Biochemist: The target is the YfcL protein from Neptunomonas, or possibly one domain of it. The site is a mostly helical surface with adjoining loops.

Target sequence: MPKTNGDTLYNWLLQQELQGDDDRRFYSSYLLGHVSLALADTEELPEQFIERLNQGLNDAIPDDKLSEKDIEGIHALLAEGLK

Starting nanobody, numbered sequentially along its chain: QVQLQESGGGLVQAGGSLRLSCAASGSSIRIFSMGWYRQAPGKQRELVAHSSRSIPDVYADSVKGRFTISRDNAKNTVYLQMNSLKPEDTAVYYCNALLRDSDGSRYSYWGQGTQVTVSS

In silico complex, binder last:
Amino acid sequence: MPKTNGDTLYNWLLQQELQGDDDRRFYSSYLLGHVSLALADTEELPEQFIERLNQGLNDAIPDDKLSEKDIEGIHALLAEGLK
Amino acid sequence: QVQLQESGGGLVQAGGSLRLSCAASGSSIRIFSMGWYRQAPGKQRELVAHSSRSIPDVYADSVKGRFTISRDNAKNTVYLQMNSLKPEDTAVYYCNALLRDSDGSRYSYWGQGTQVTVSS
Repeated sequence: MPKTNGDTLYNWLLQQELQGDDDRRFYSSYLLGHVSLALADTEELPEQFIERLNQGLNDAIPDDKLSEKDIEGIHALLAEGLK
Repeated sequence: QVQLQESGGGLVQAGGSLRLSCAASGSSIRIFSMGWYRQAPGKQRELVAHSSRSIPDVYADSVKGRFTISRDNAKNTVYLQMNSLKPEDTAVYYCNALLRDSDGSRYSYWGQGTQVTVSS
């Protein structure tokens, strides 16, 4: 089935990127890369999408040297998109 | 201010190849990631390929094995090599860059787009 929570989140993030302020656009763009990777990684097991997305974010955020504000903003936007 | 300039689009027959380029210019910038998106008439913009230091390169399912993203950090340029093109690849292709300028502000910048048309 092509429509999943991941597909819905992806499309929602695209809309946020087109209409948000600088911070929101940055956070949505950051998330889109990770969502896309997680969708690719869970193509055959879509129920694992959320777990894989969180793994990817947890692995990448320290290496990207994001501030606490950035980390909070990314997670807040993700939570909003998963509602 | 940062500017992104796409080039390399055009008309090509099915089965052909194109190489898109996106060059970032501007004072004192640090690029986190760059990617290619496309939008066909009547459809939503979709991610085609994404490159960053923090995650492996990502490709849309529809282009895997046919398209390759690459970077030339010395030129602040990202490329999209598009092989085995199909009519359904017809779209405006946009470059996007995620960056931080010298004062620490965060931006997501888009180019103006380059048309790719694949005839059957």

Structural biologist: Every structure and outcome here is computed, not measured, so treat them as unverified predictions. Each variant is compared with the parent, the best design so far. The starting nanobody has no reliable pose on the target.

Biochemist: Take L to Y at position 99, R to V at 100 and R to K at 106, all in CDR3 and without known contacts. What's the likely effect?

Structural biologist: Likely a loss in predicted binding. The variant has no reliable pose either, so contacts can't explain it. The parent stays.

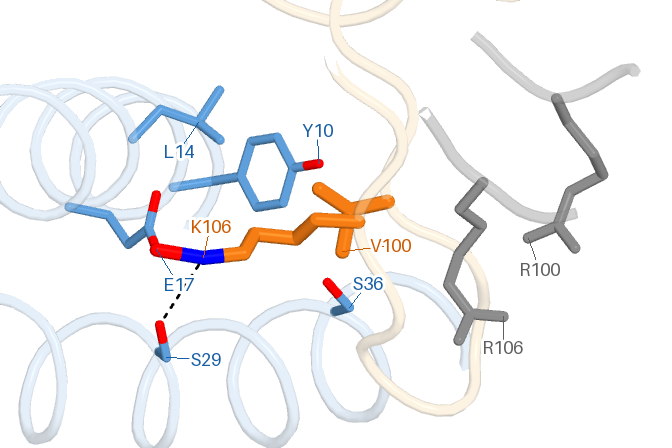
R to K at 106 and R to V at 100 near target Y10, L14, E17, S29 and S36, with the old binder laid onto the new pose (old side chains gray, new orange, target blue). In every panel, a dashed line is a polar contact in that particular model; the text goes by what most predictions agree on, which may be fewer bonds.

Biochemist: From the same unplaced parent, would R to Y at position 30 in CDR1, S to N at 105 and S to L at 108 be expected to raise or lower binding?

Structural biologist: Raise it greatly, most likely, making this the parent. A pose emerges: binder Y30 rests against target K65, and L108 against target E17, R25 and S29, while N105 finds no steady partner. Ring and leucine may both cover the hydrocarbon stems of long charged side chains.

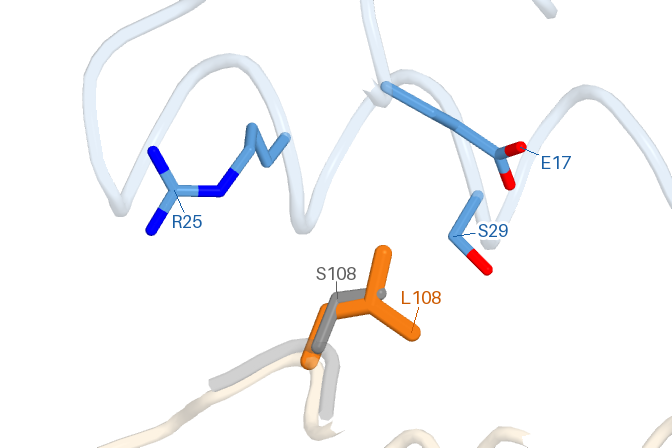
S to L at 108, with target E17, R25 and S29.

Biochemist: Now Y to R at position 30, L to I at 99, N to G at 105 and L to F at 108. Besides those contacts at 30 and 108, L99 grazes target F26. Better or worse?

Structural biologist: Far worse, by prediction, and the pose dissolves. Arginine beside target K65 could be repelled, but the swaps can't be separated.

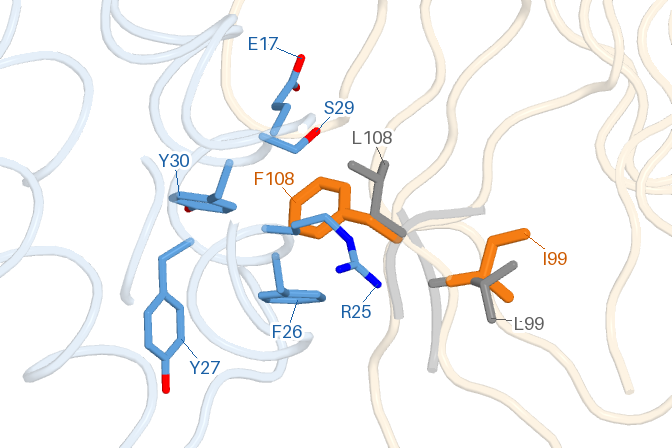
L to F at 108 and L to I at 99, laid onto the parent's pose, with target E17, R25, F26 and S29.

Biochemist: In CDR2, S54 touches target A60 and hydrogen-bonds to D64, while P56 lies against target L37. What affinity change is expected from S to I at position 54 and P to A at 56?

Structural biologist: A predicted decrease. I54 touches target A60 and D63 but has no hydroxyl for D64, and A56 hardly reaches L37. Either loss could matter.

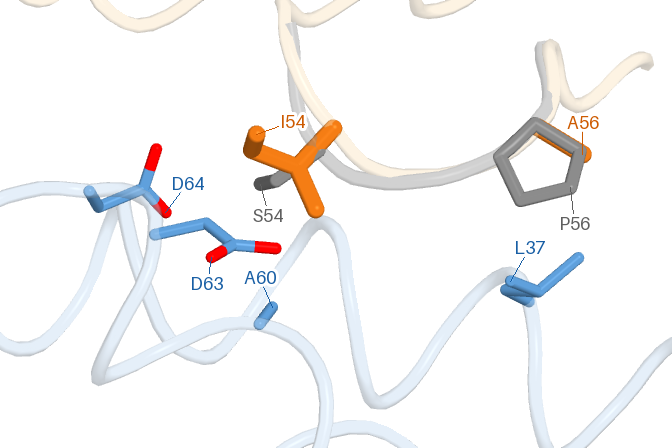
S to I at 54 and P to A at 56, with target L37, A60, D63 and D64.

Biochemist: Consider S to D at that same position 54, with L to Y at 98, where CDR3's leucine sits against target F26, S29 and Y30. Does it outperform the parent?

Structural biologist: No, it's predicted to underperform badly, with no dependable pose. Aspartate would face the like charge of target D64, and tyrosine may crowd the leucine's space.

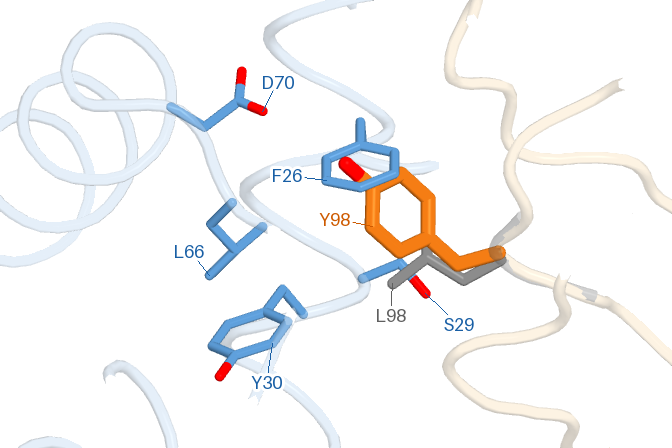
L to Y at 98, laid onto the parent's pose, with target F26, S29 and Y30.

Biochemist: Next come F to I at position 32, R to V at 100, N to S at 105 and L to S at 108. CDR1's F32 touches target F26 and L66, R100 hydrogen-bonds to target K65's backbone, N105 is unpartnered and L108 covers target E17, R25 and S29. These swaps would impair recognition: true?

Structural biologist: Not true; modelled recognition improves, and this becomes the parent. I32 meets target F26, Y30 and D64, V100 skims K65, S105 stays free and S108 hydrogen-bonds to S29. Framework Y37 and W110 gain packing on target E17, and L47 on target L32, though I55 leaves target G33. Perhaps the smaller residue at 32 lets the nanobody settle differently.

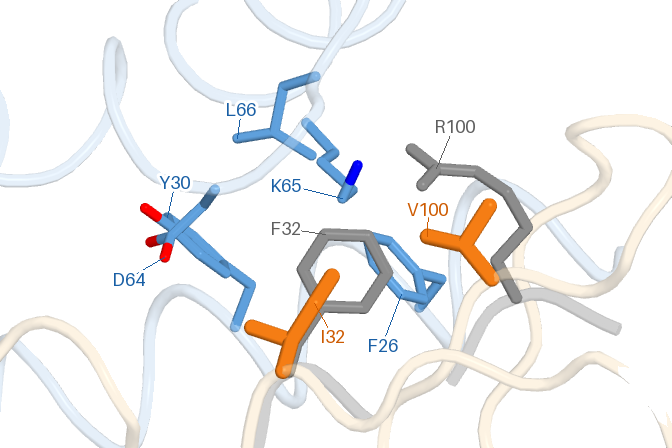
F to I at 32 and R to V at 100, with target F26, Y30, D64, K65 and L66.

Biochemist: What about Y to P at position 30, I to V at 32, I to K at 55 and R to N at 106? Positions 30 and 32 sit as described, I55 lies against target H34 and L37, and R106 covers target F26 and salt-bridges D70.

Structural biologist: Likely a large loss, with no settled pose. Removing a ring and a salt bridge while putting charge beside a leucine offers several possible causes.

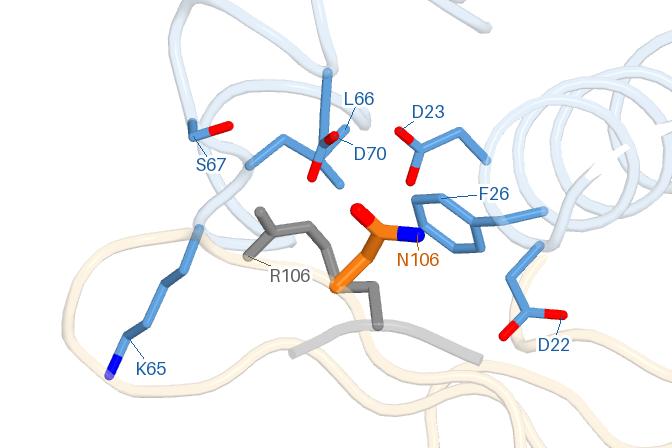
R to N at 106, with target F26, K65 and D70.

Biochemist: Would N to G at position 96, R to L at 106 and Y to H at 107 be predicted to raise or lower binding? N96 brushes target S29, Y107 brushes F26, and R106 pairs with D70.

Structural biologist: Lower it sharply, most likely, and the pose is lost. Leucine can't pair with an aspartate, and glycine may loosen CDR3's base.

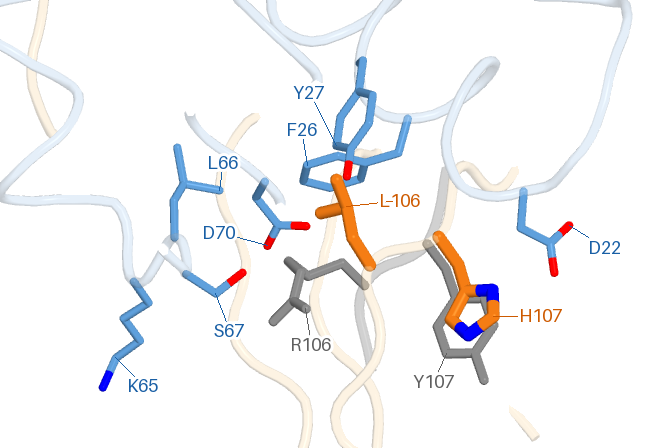
R to L at 106 and Y to H at 107, laid onto the parent's pose, with target F26, Y27 and D70.

Biochemist: Take Y to F at position 30, L to I at 98 and R to G at 106, which touch target K65, the F26–S29–Y30 patch, and F26 with D70, respectively. Better or worse?

Structural biologist: Worse, in the prediction. F30 touches target D64 and K65, I98 loses target Y30, and G106 has no salt bridge. Target E17 trades binder Y37 for hydrogen bonds with S108 and W110, which apparently doesn't compensate.

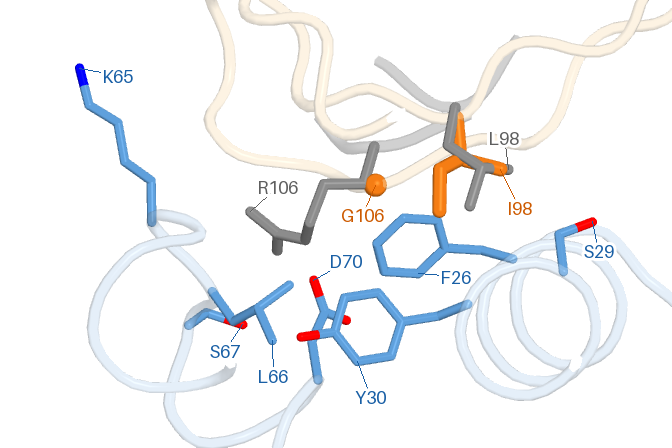
R to G at 106 and L to I at 98, with target F26, S29, Y30 and D70.

Biochemist: And the expected affinity change for R to K at position 106 with S to L at 108? The arginine holds target F26 and D70; the serine hydrogen-bonds to S29.

Structural biologist: A predicted increase, so this is now the parent. K106 salt-bridges both target D23 and D70 and lies along F26 and Y27, while L108 covers R25, F26 and S29. Binder Y30, Q44 and N96 gain hydrogen bonds, though some packing is lost elsewhere. Lysine seems to fit between the acids, but leucine may share the credit.

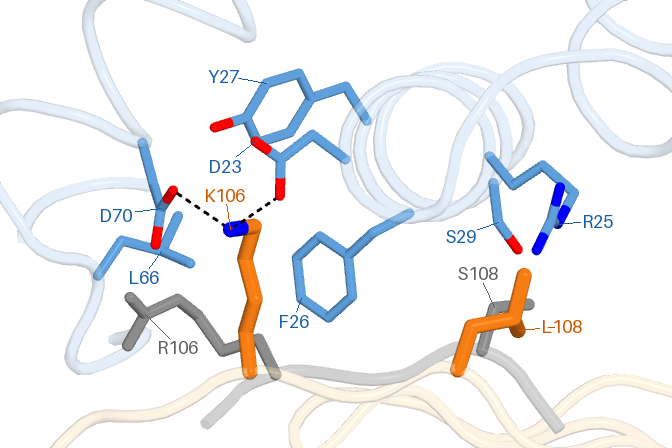
R to K at 106 and S to L at 108, with target D23, R25, F26, Y27, S29 and D70.

Biochemist: I32 now touches target Y30 and D64, L98 keeps its patch, and Y107 grazes target F26. Does I to D at position 32, with L to E at 98 and Y to W at 107, outperform the parent?

Structural biologist: No, it's expected to fall far short, without a stable pose. Acids probably suit neither the aromatic patch nor the neighboring target D64.

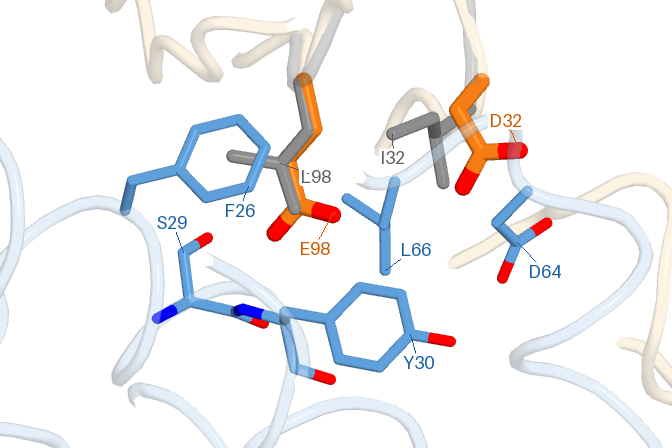
L to E at 98 and I to D at 32, laid onto the parent's pose, with target F26, S29, Y30 and D64.

Biochemist: Take I to F at position 32, beside target Y30 and D64, and K to R at 106, between target D23 and D70. Recognition would be impaired: true?

Structural biologist: True, and severely, as modelled. F32 loses target Y30. R106 keeps D70 and bonds to K65's backbone but loses D23 and Y27. Binder Q44, R45 and N96 drop hydrogen bonds, suggesting that the bulkier pair shifts the whole interface.

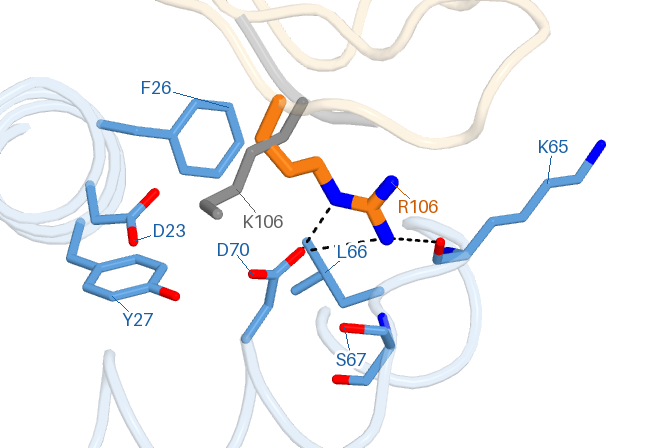
K to R at 106, with target D23, F26, Y27, K65 and D70.

Biochemist: What's the likely effect of K to R at position 106 paired instead with Y to S at 30? That tyrosine touches target K65 and hydrogen-bonds to D63's backbone.

Structural biologist: Likely a loss. S30 holds nothing steadily, and R106 keeps both salt bridges but misses target Y27. Lost packing may therefore matter even with the charges paired.

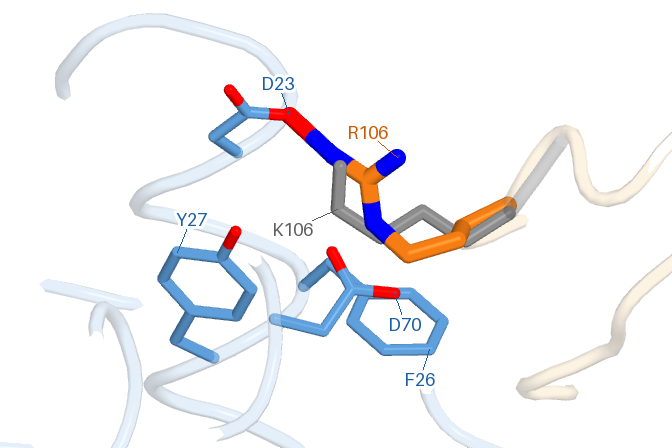
K to R at 106, with target D23, F26, Y27 and D70.

Biochemist: Would I to P at position 55, L to I at 98 and K to S at 106 be expected to raise or lower binding? They sit at target H34 and L37, the F26 patch, and the two aspartates, respectively.

Structural biologist: Lower it greatly, most likely. I98 keeps its partners, but S106 retains only target F26, P55 disengages, and binder S54 loses its contacts. Two anchors seem to weaken together.

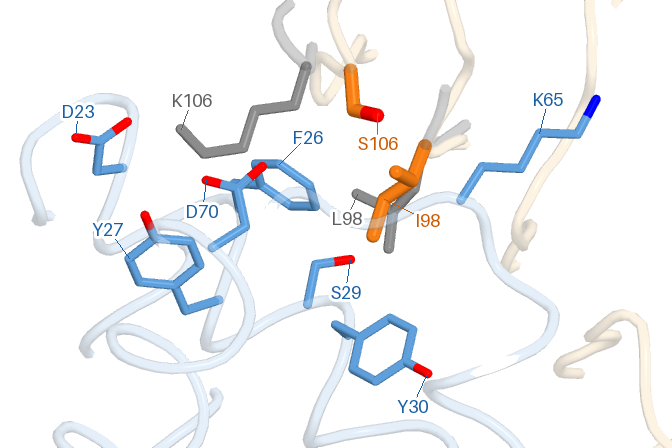
K to S at 106 and L to I at 98, with target D23, F26, Y27, S29, Y30 and D70.

Biochemist: How about I to V at position 32 and L to M at 98, both adjoining target Y30? Better or worse?

Structural biologist: Predicted to be worse. Both keep the same partners, so the contacts don't explain it; exact shape may matter.

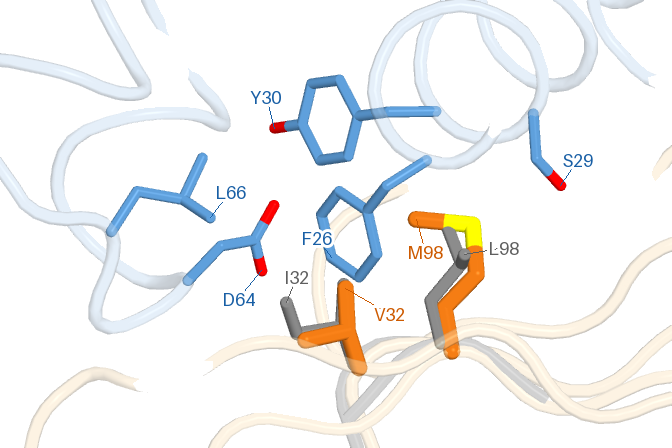
L to M at 98 and I to V at 32, with target F26, S29, Y30 and D64.

Biochemist: What change is expected from I to L at position 32, P to I at 56, L to Y at 98 and L to M at 99? Positions 32 and 98 flank target Y30, P56 meets L37, and L99 skims F26.

Structural biologist: A large predicted decrease in affinity, with no trustworthy pose. Both variants with tyrosine at 98 lose their pose, which hints at crowding, though neither isolates it.

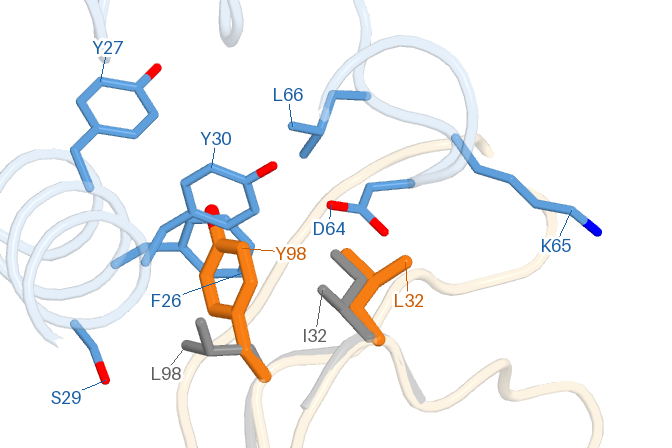
L to Y at 98 and I to L at 32, laid onto the parent's pose, with target F26, S29, Y30 and D64.

Biochemist: Take L to I at position 98, L to W at 99 and L to Y at 108. All three leucines touch target F26, L99 only lightly, and L108 also covers R25 and S29. Does this outperform the parent?

Structural biologist: No, it's predicted to underperform by a wide margin. I98 and W99 keep the old contacts, and Y108 even adds a hydrogen bond to target E17, so the contacts leave this unexplained.

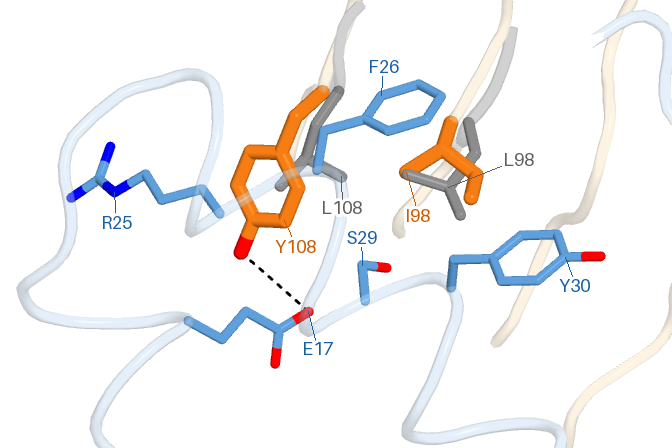
L to Y at 108 and L to I at 98, with target E17, R25, F26, S29 and Y30.

Biochemist: Which design is best overall?

Structural biologist: The standing parent, which differs from the start by Y30, I32, V100, K106 and L108. It has a confident modelled interface and is predicted to bind far better.

Final sequence: QVQLQESGGGLVQAGGSLRLSCAASGSSIYIISMGWYRQAPGKQRELVAHSSRSIPDVYADSVKGRFTISRDNAKNTVYLQMNSLKPEDTAVYYCNALLVDSDGSKYLYWGQGTQVTVSS

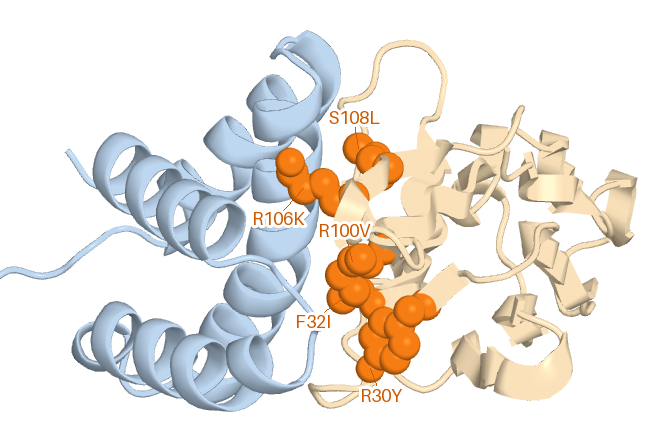
The final complex, target pale blue and binder pale orange, with side chains that differ from the start as orange spheres.

Biochemist: So what does this target want from a binder?

Structural biologist: The predictions favor leucines at 98 and 108 around target F26 and S29, and lysine at 106 between target D23 and D70. In CDR1 they favor tyrosine at 30 against target K65, and isoleucine at 32 against target Y30 and D64. In CDR2, S54 offers a hydroxyl to target D64, while nonpolar I55, P56 and V58 cover target L37. Framework Y37, R45 and W110 gather around target E17.

They disfavor acids at 32, 54 or 98, aromatic rings at 98 or 108, and losing the positive charge at 106. Those swaps all came in groups, so each preference remains an inference.